User: Which surface of the target does this minibinder cover? The target is a dockerin domain-containing protein from a marine metagenome.

Target sequence: MRYLISITLILSSLFSQNEIEGRWHLVGYEDNVMYQFEDNYRYSIYSTDGNFGGLEDAGNSPNPYSIEENIITIDLFFGIIVSYQMNYRCEGQVVEFNIIEDGTTQEVLFREGYNYINNNCEEYGDLNDDGNINIFDVDMLVSYILDNSLYENGDFNQDGTLNVFDVIMLIDMIIN

Starting binder: MKFRVEVEEDDDGNLTVRITPDDDDDDYRVLPATVTRSGGKIHVFANLYNEKTKRVLFLPAVLD

Co-folded model of the target and the binder:
């Protein structure tokens, strides 16, 4: 029993992807910088209009990073190395980088495509913002579809459109 | 806190950036900046590091 548990934990670590990997907006600068963490490098992708390209648009020298438990360490070059405590929020869609010495927040990142407004986590399925997911939300979603309007909290598969598939998903959430 | 951003273009079209704080007592170090032209304007994206507070400041700027 003990050895099986140990092997399982080690194996899970070996196949686990780093949760920081992927593309993140910077709160306060959503139109100017996208951070992409990939293969132990943080790429800074800049934009003048909020449209971000891929790594071909990144700055010249991506910053090496490493993670140990909940601490990220980033090499800013020129003898400057910074470490932050990561605090994930909103089911992994938001991460805070906090200064270890005083616990204050250095920066907050949120996933590309995630709707992070006023430091509030987005709630899918609650389209009328009444704290409940019920038939009134379905009526509202149908109204958005008929109006050819996009409302991100109703776009369950995040494909940029609202259609009958999203309605089926919402009904499933209500029934189950 | 205020910073002065100056961009100079050489005869080959290369842009160089100098960022200086308005207050000489500022402990911020200027890290290399990215400079690009877009929409007839010059855009600067820089990071500044304060060794005293350990804070990093992202500084986007637009110049005509």
């Amino acid at each position: 029993m003990r050895y099986l548990i140990s092997i399982t934990l080690i194996l899970s670590s070996l196949f686990s992807q780093n949760e920081i990997e992927g593309r993140w907006h910077l709160v306060g600068y959503e139109d100017n910088v996208m951070y992409q963490f990939e293969d132990n490098y943080r790429y800074s992708i800049y934009s003048t209009d909020g449209n971000f390209g891929g790594l071909e648009d990144a700055g010249n020298s991506p910053n090496p990073y490493s993670i140990e438990e909940n601490i990220i360490t980033i090499d800013l070059f020129f003898g400057i190395i910074v470490s932050y405590q990561m605090n994930y929020r909103c089911e992994g869609q938001v991460v805070e980088f906090n200064i270890i010495e005083d616990g204050t927040t250095q920066e907050v990142l949120f996933r590309e495509g995630y709707n992070y407004i006023n430091n509030n986590c987005e709630e899918y399925g609650d389209l009328n913002d009444d704290g409940n997911i019920n038939i009134f939300d379905v009526d509202m979603l149908v109204s958005y579809i008929l109006d050819n309007s996009l409302y991100e909290n109703g776009d369950f598969n995040q494909d940029g459109t609202l259609n009958v598939f999203d309605v089926i998903m919402l009904i499933d959430m209500i029934i189950n | 806190m205020k910073f002065r951003v100056e961009v100079e273009e050489d005869d080959d079209g290369n842009l160089t950036v100098r960022i200086t704080p308005d207050d000489d007592d500022d402990d911020y170090r200027v890290l290399p900046a990215t400079v690009t032209r877009s929409g007839g304007k010059i855009h600067v994206f820089a990071n500044l590091y304060n060794e005293k507070t350990k804070r990093v400041l992202f500084l986007p700027a637009v110049l005509d």

Expert: It covers a set of strands and their adjoining loops, including the target's Tyr29, Val33, Tyr46, Leu76, Phe78 and Ile80. All structures and outcomes here are computed predictions, not laboratory measurements.

User: The binder's Asn50, on strand 4, has no steady contact with the target. Does N50D strengthen the binder's hold?

Expert: No, predicted binding gets much weaker. The mutant cannot be placed on the target with confidence, and the contacts don't explain why.

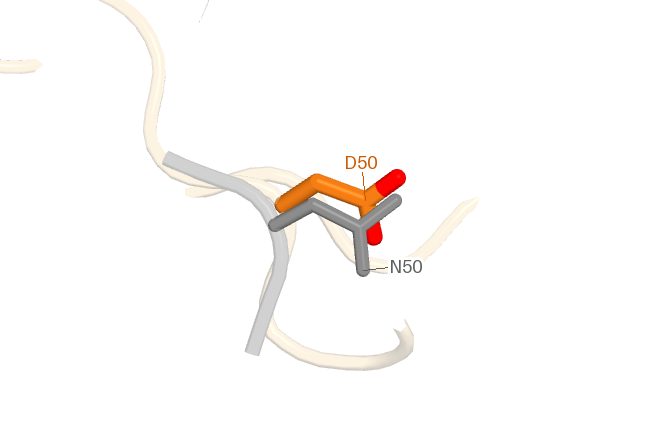
The N50D site, with no target residue near enough to draw; close-ups show the old side chain in gray, the new in orange and target residues in blue. These views use one predicted model apiece and draw its polar contacts as dashes; a bond that most other predictions lack is treated as absent in the text.

User: Next door, Tyr49 rests against the target's Ile80 and Val82. What's the verdict on Y49Q?

Expert: Unfavourable, with far weaker predicted binding. No reliable bound arrangement emerges. Polar glutamine is probably a poor substitute for a ring on this hydrophobic patch.

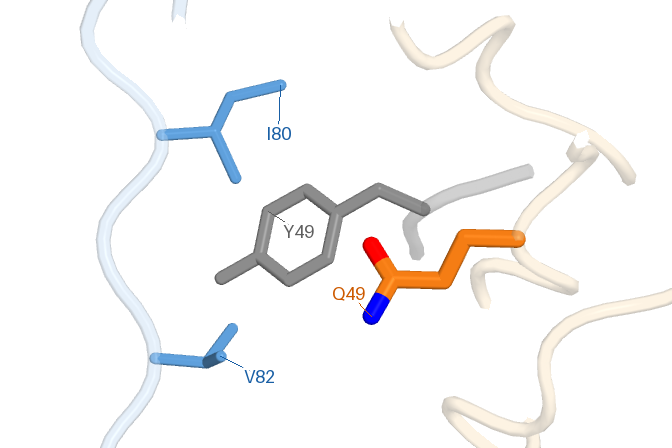
Y49Q beside the target's Ile80 and Val82.

User: Pro32, on binder strand 3, touches the target's Phe78. Is P32K expected to enhance or reduce affinity?

Expert: It's expected to enhance it, making this mutant the current lead. The lysine only grazes the target's Ser44, Tyr46 and Ser61. Binder Phe45 gains contact with target Thr48, while binder Tyr49 loses target Val82. Lysine may suit the polar surroundings, though such light contacts explain little.

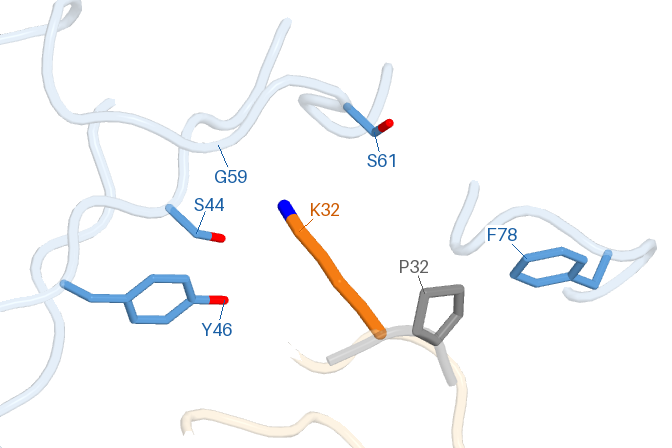
P32K with the target's Ser44, Tyr46, Ser61 and Phe78.

User: On binder strand 5, the backbone of Val56 hydrogen-bonds to the target's Gln106. Does V56P tighten the hold?

Expert: Yes, it strengthens predicted binding and joins P32K in the current lead. Proline keeps that bond and adds packing against target Leu76, which may explain the gain. Binder Asn47 also gains a hydrogen bond to target Tyr46, while binder Arg55 loses one to the backbone of target Thr105.

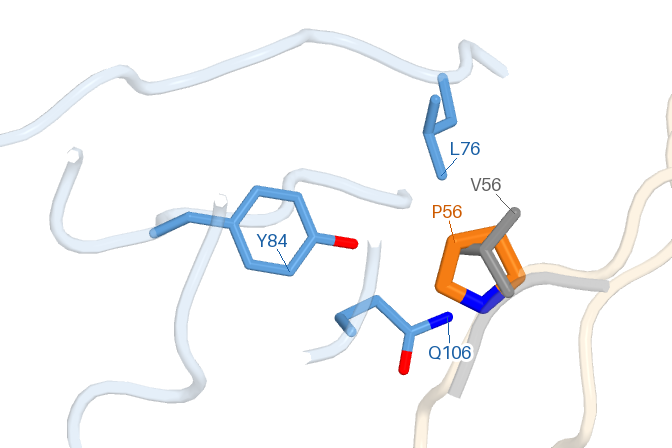
V56P with the target's Leu76, Tyr84 and Gln106.

User: Binder Asn50 still lacks a steady target partner. What's the verdict on N50D in this new background?

Expert: Unfavourable: modelled binding is again far weaker, with no trustworthy placement. Asparagine might support the binder's own shape, or a charge may be unwelcome here.

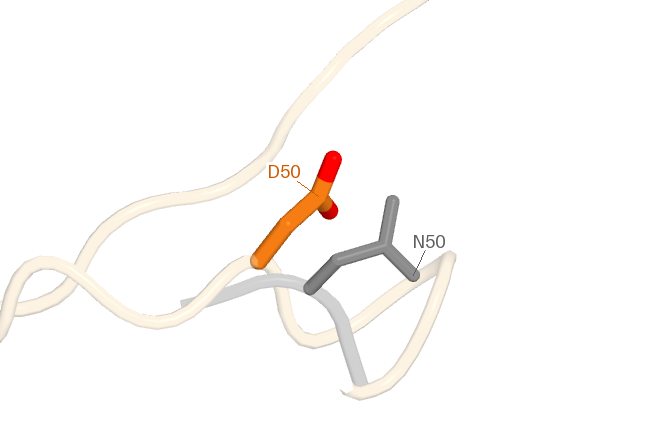
N50D in the current lead, with no target residue near enough to draw.

User: Leu57, on binder strand 5, also makes no lasting target contact. Should L57F raise or lower affinity?

Expert: It's expected to lower it. Phenylalanine finds no steady partner either. Binder Lys32 gains packing with target Ser61 and binder Pro60 loses target Asn32, so the larger ring may act indirectly.

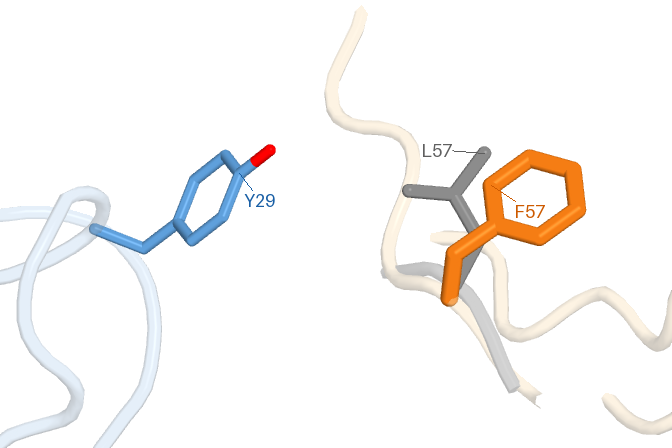
L57F near the target's Tyr29.

User: Ile19, on binder strand 2, doesn't consistently touch the target. Does I19V strengthen binding?

Expert: No, predicted binding gets weaker. Valine makes no steady contact either, so the interface offers no explanation.

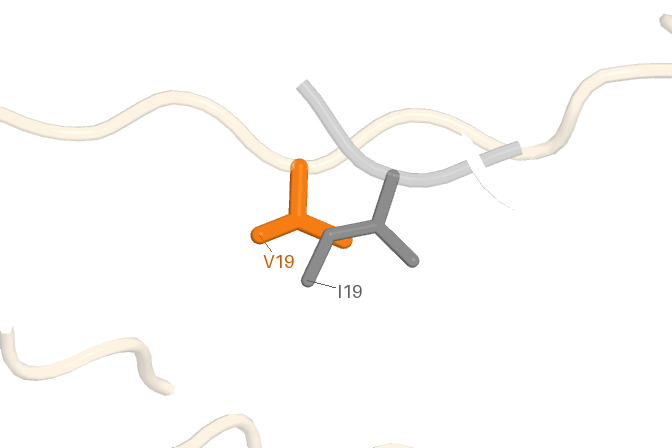
I19V, with no target residue within drawing range.

User: Thr34, on binder strand 3, lies against the target's Tyr46. What's the verdict on T34D?

Expert: Unfavourable, with much weaker computed binding. Aspartate keeps that contact and adds a hydrogen bond to the same tyrosine. However, binder Phe45 loses target Ser47 and Thr48, and binder Pro56 loses target Leu76. The bond probably cannot repay the lost packing and the cost of partly burying a charge.

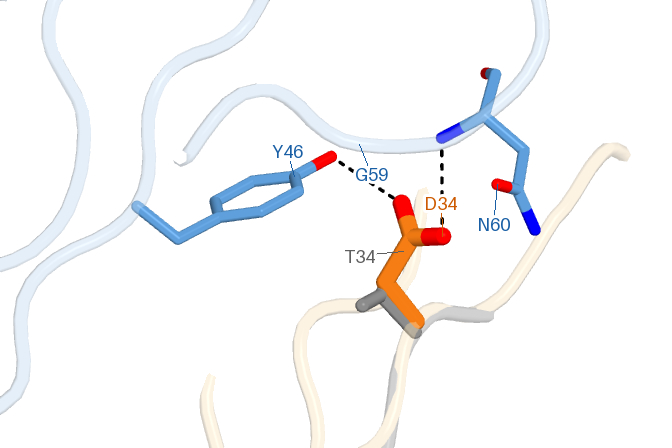
T34D with the target's Tyr46, Gly59 and Asn60.

User: Asn47, on binder strand 4, hydrogen-bonds to the target's Tyr46. Is N47D expected to enhance or reduce affinity?

Expert: It's expected to enhance it, so the current lead now carries P32K, V56P and N47D. Aspartate gives up the bond and just brushes the target's Arg42 and Asn63. Binder Lys32 now sits near that arginine, and the negative charge may ease the repulsion between them.

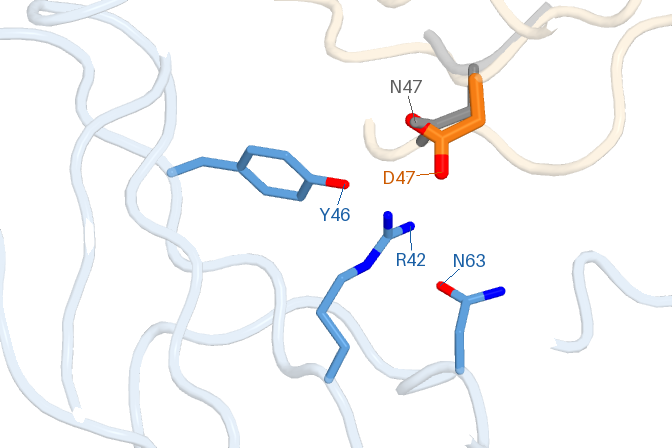
N47D with the target's Arg42, Tyr46 and Asn63.

User: Glu8, on binder strand 1, has no regular target contact. Does E8T improve the hold?

Expert: No, predicted binding stays roughly where it was, and the edit isn't kept. Threonine doesn't engage the target either, which likely explains the indifference.

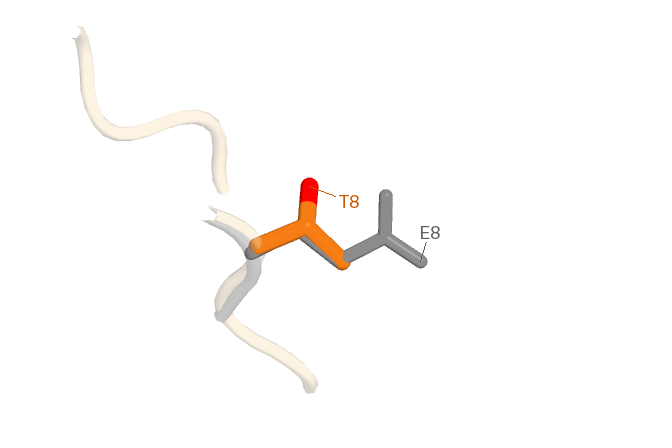
E8T, with no target residue close enough to show.

User: Phe58, on binder strand 5, nestles among the target's Tyr29, Asn32, Val33 and Tyr46, with a backbone hydrogen bond to Tyr29. What's the verdict on F58Y?

Expert: Unfavourable: predicted binding drops sharply. On the target, tyrosine keeps Tyr29, touches Leu26 and hydrogen-bonds to Tyr35 and Glu107, but leaves Asn32, Val33 and Tyr46. The binder's Phe45, Pro56 and Pro60 lose packing too. Satisfying the hydroxyl seems to pull the ring out of its seat.

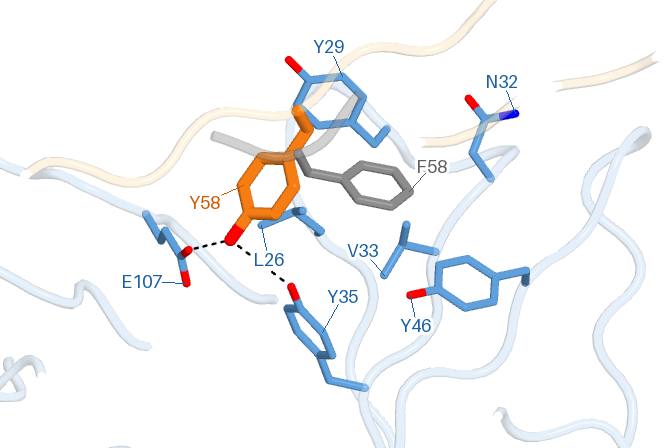
F58Y among the target's Leu26, Tyr29, Asn32, Val33, Tyr35, Tyr46 and Glu107.

User: Phe45, on binder strand 4, covers the target's Tyr46, Ser47 and Thr48. Should F45L raise or lower affinity?

Expert: It's expected to lower it greatly. Leucine touches the target's Asn32 and Tyr46 but misses Ser47 and Thr48. Binder Asp47 gains a hydrogen bond to target Tyr46, yet the binder's Pro56 and Pro60 lose packing. A broad, flat ring probably fits this stretch better.

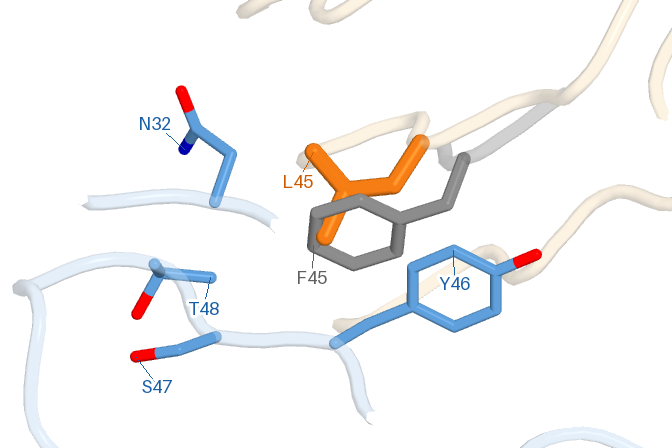
F45L with the target's Asn32, Tyr46, Ser47 and Thr48.

User: Binder Pro56 touches the target's Leu76 and bonds through its backbone to Gln106. Does P56D strengthen binding?

Expert: No, modelled binding gets weaker. Aspartate keeps both contacts and hydrogen-bonds to target Tyr84, but sits near target Glu107, which likely repels it. Binder Phe58 also loses its backbone bond to target Tyr29.

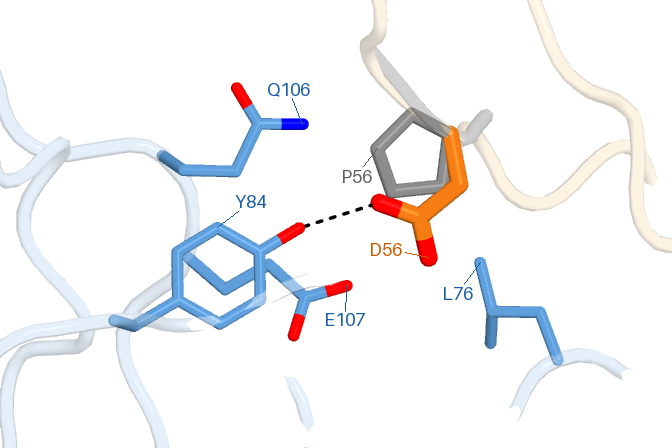
P56D with the target's Leu76, Tyr84, Gln106 and Glu107.

User: Back at binder Phe45, over the target's Tyr46, Ser47 and Thr48, what's the verdict on F45V?

Expert: Unfavourable, with far weaker predicted binding and no dependable bound structure. Valine is smaller still than leucine, again suggesting that the ring's reach matters.

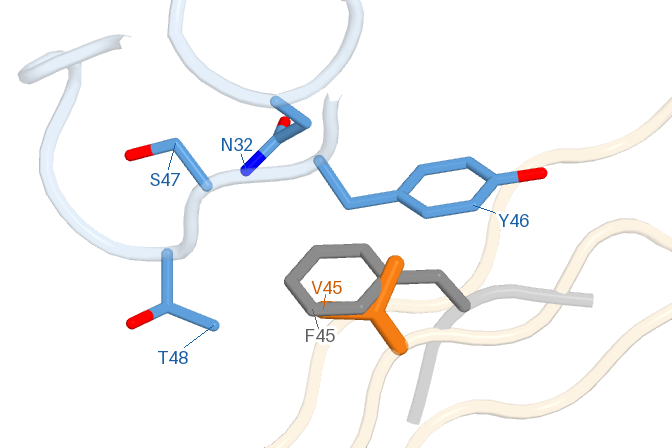
F45V with the target's Asn32, Tyr46, Ser47 and Thr48.

User: Leu31, on binder strand 3, meets the target's Leu76. Is L31A expected to enhance or reduce affinity?

Expert: It's expected to reduce it severely. The binder's position becomes uncertain, plausibly because alanine is too short to reach the hydrophobic patch.

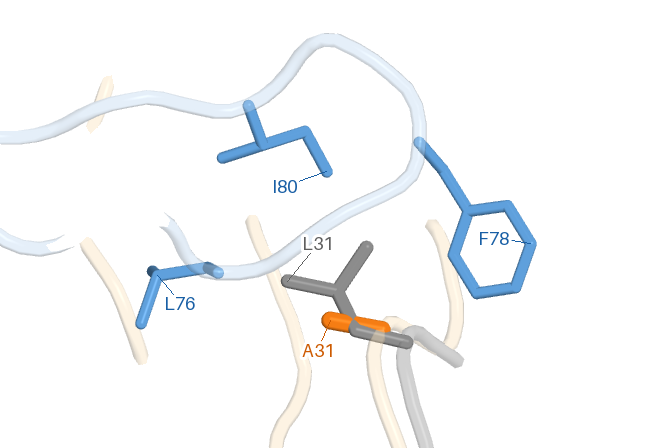
L31A with the target's Leu76, Phe78 and Ile80.

User: Binder Phe58 sits against the target's Tyr29, Asn32, Val33 and Tyr46. Does F58H tighten the hold?

Expert: No, predicted binding gets much weaker. Like tyrosine, histidine keeps target Tyr29 but trades the other partners for Leu26 and hydrogen bonds to Tyr35 and Glu107. Binder Ser38 also loses packing with target Thr48. Both substitutions suggest that this site prefers a nonpolar ring.

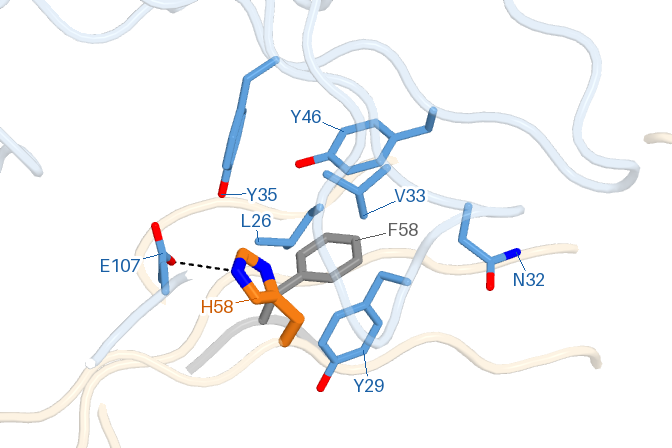
F58H among the target's Leu26, Tyr29, Asn32, Val33, Tyr35, Tyr46 and Glu107.

User: Which design comes out best overall?

Expert: The one carrying P32K, V56P and N47D. Its predicted binding is far better than the starting binder's, and its interface is modelled with confidence.

Final binder: MKFRVEVEEDDDGNLTVRITPDDDDDDYRVLKATVTRSGGKIHVFADLYNEKTKRPLFLPAVLD

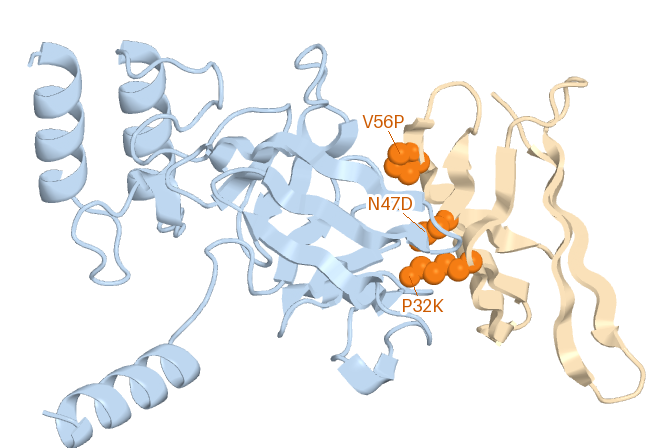
The final complex, with the target pale blue, the binder pale orange and the side chains changed by P32K, V56P and N47D as orange spheres.

User: So what does this target want from a binder?

Expert: The predictions favour large nonpolar side chains at the main contacts: Phe58 against the target's Tyr29 and Val33, Phe45 across its Tyr46 to Thr48, and Leu31 on its Leu76, along with the ring of Tyr49 on its Ile80.

They also favour proline at binder position 56, touching target Leu76 while keeping the backbone bond to Gln106. Near the target's Arg42, they prefer aspartate at 47 and lysine at 32, which in the final model hydrogen-bonds to target Asn63 and the Ser61 backbone.

They argue against shrinking binder positions 31 or 45, glutamine at 49, polar rings at 58, and aspartate at 34, 50 or 56. Ile19 and Leu57 are also worth keeping, despite lacking steady target contacts. In these models, a new hydrogen bond does not make up for disturbed packing.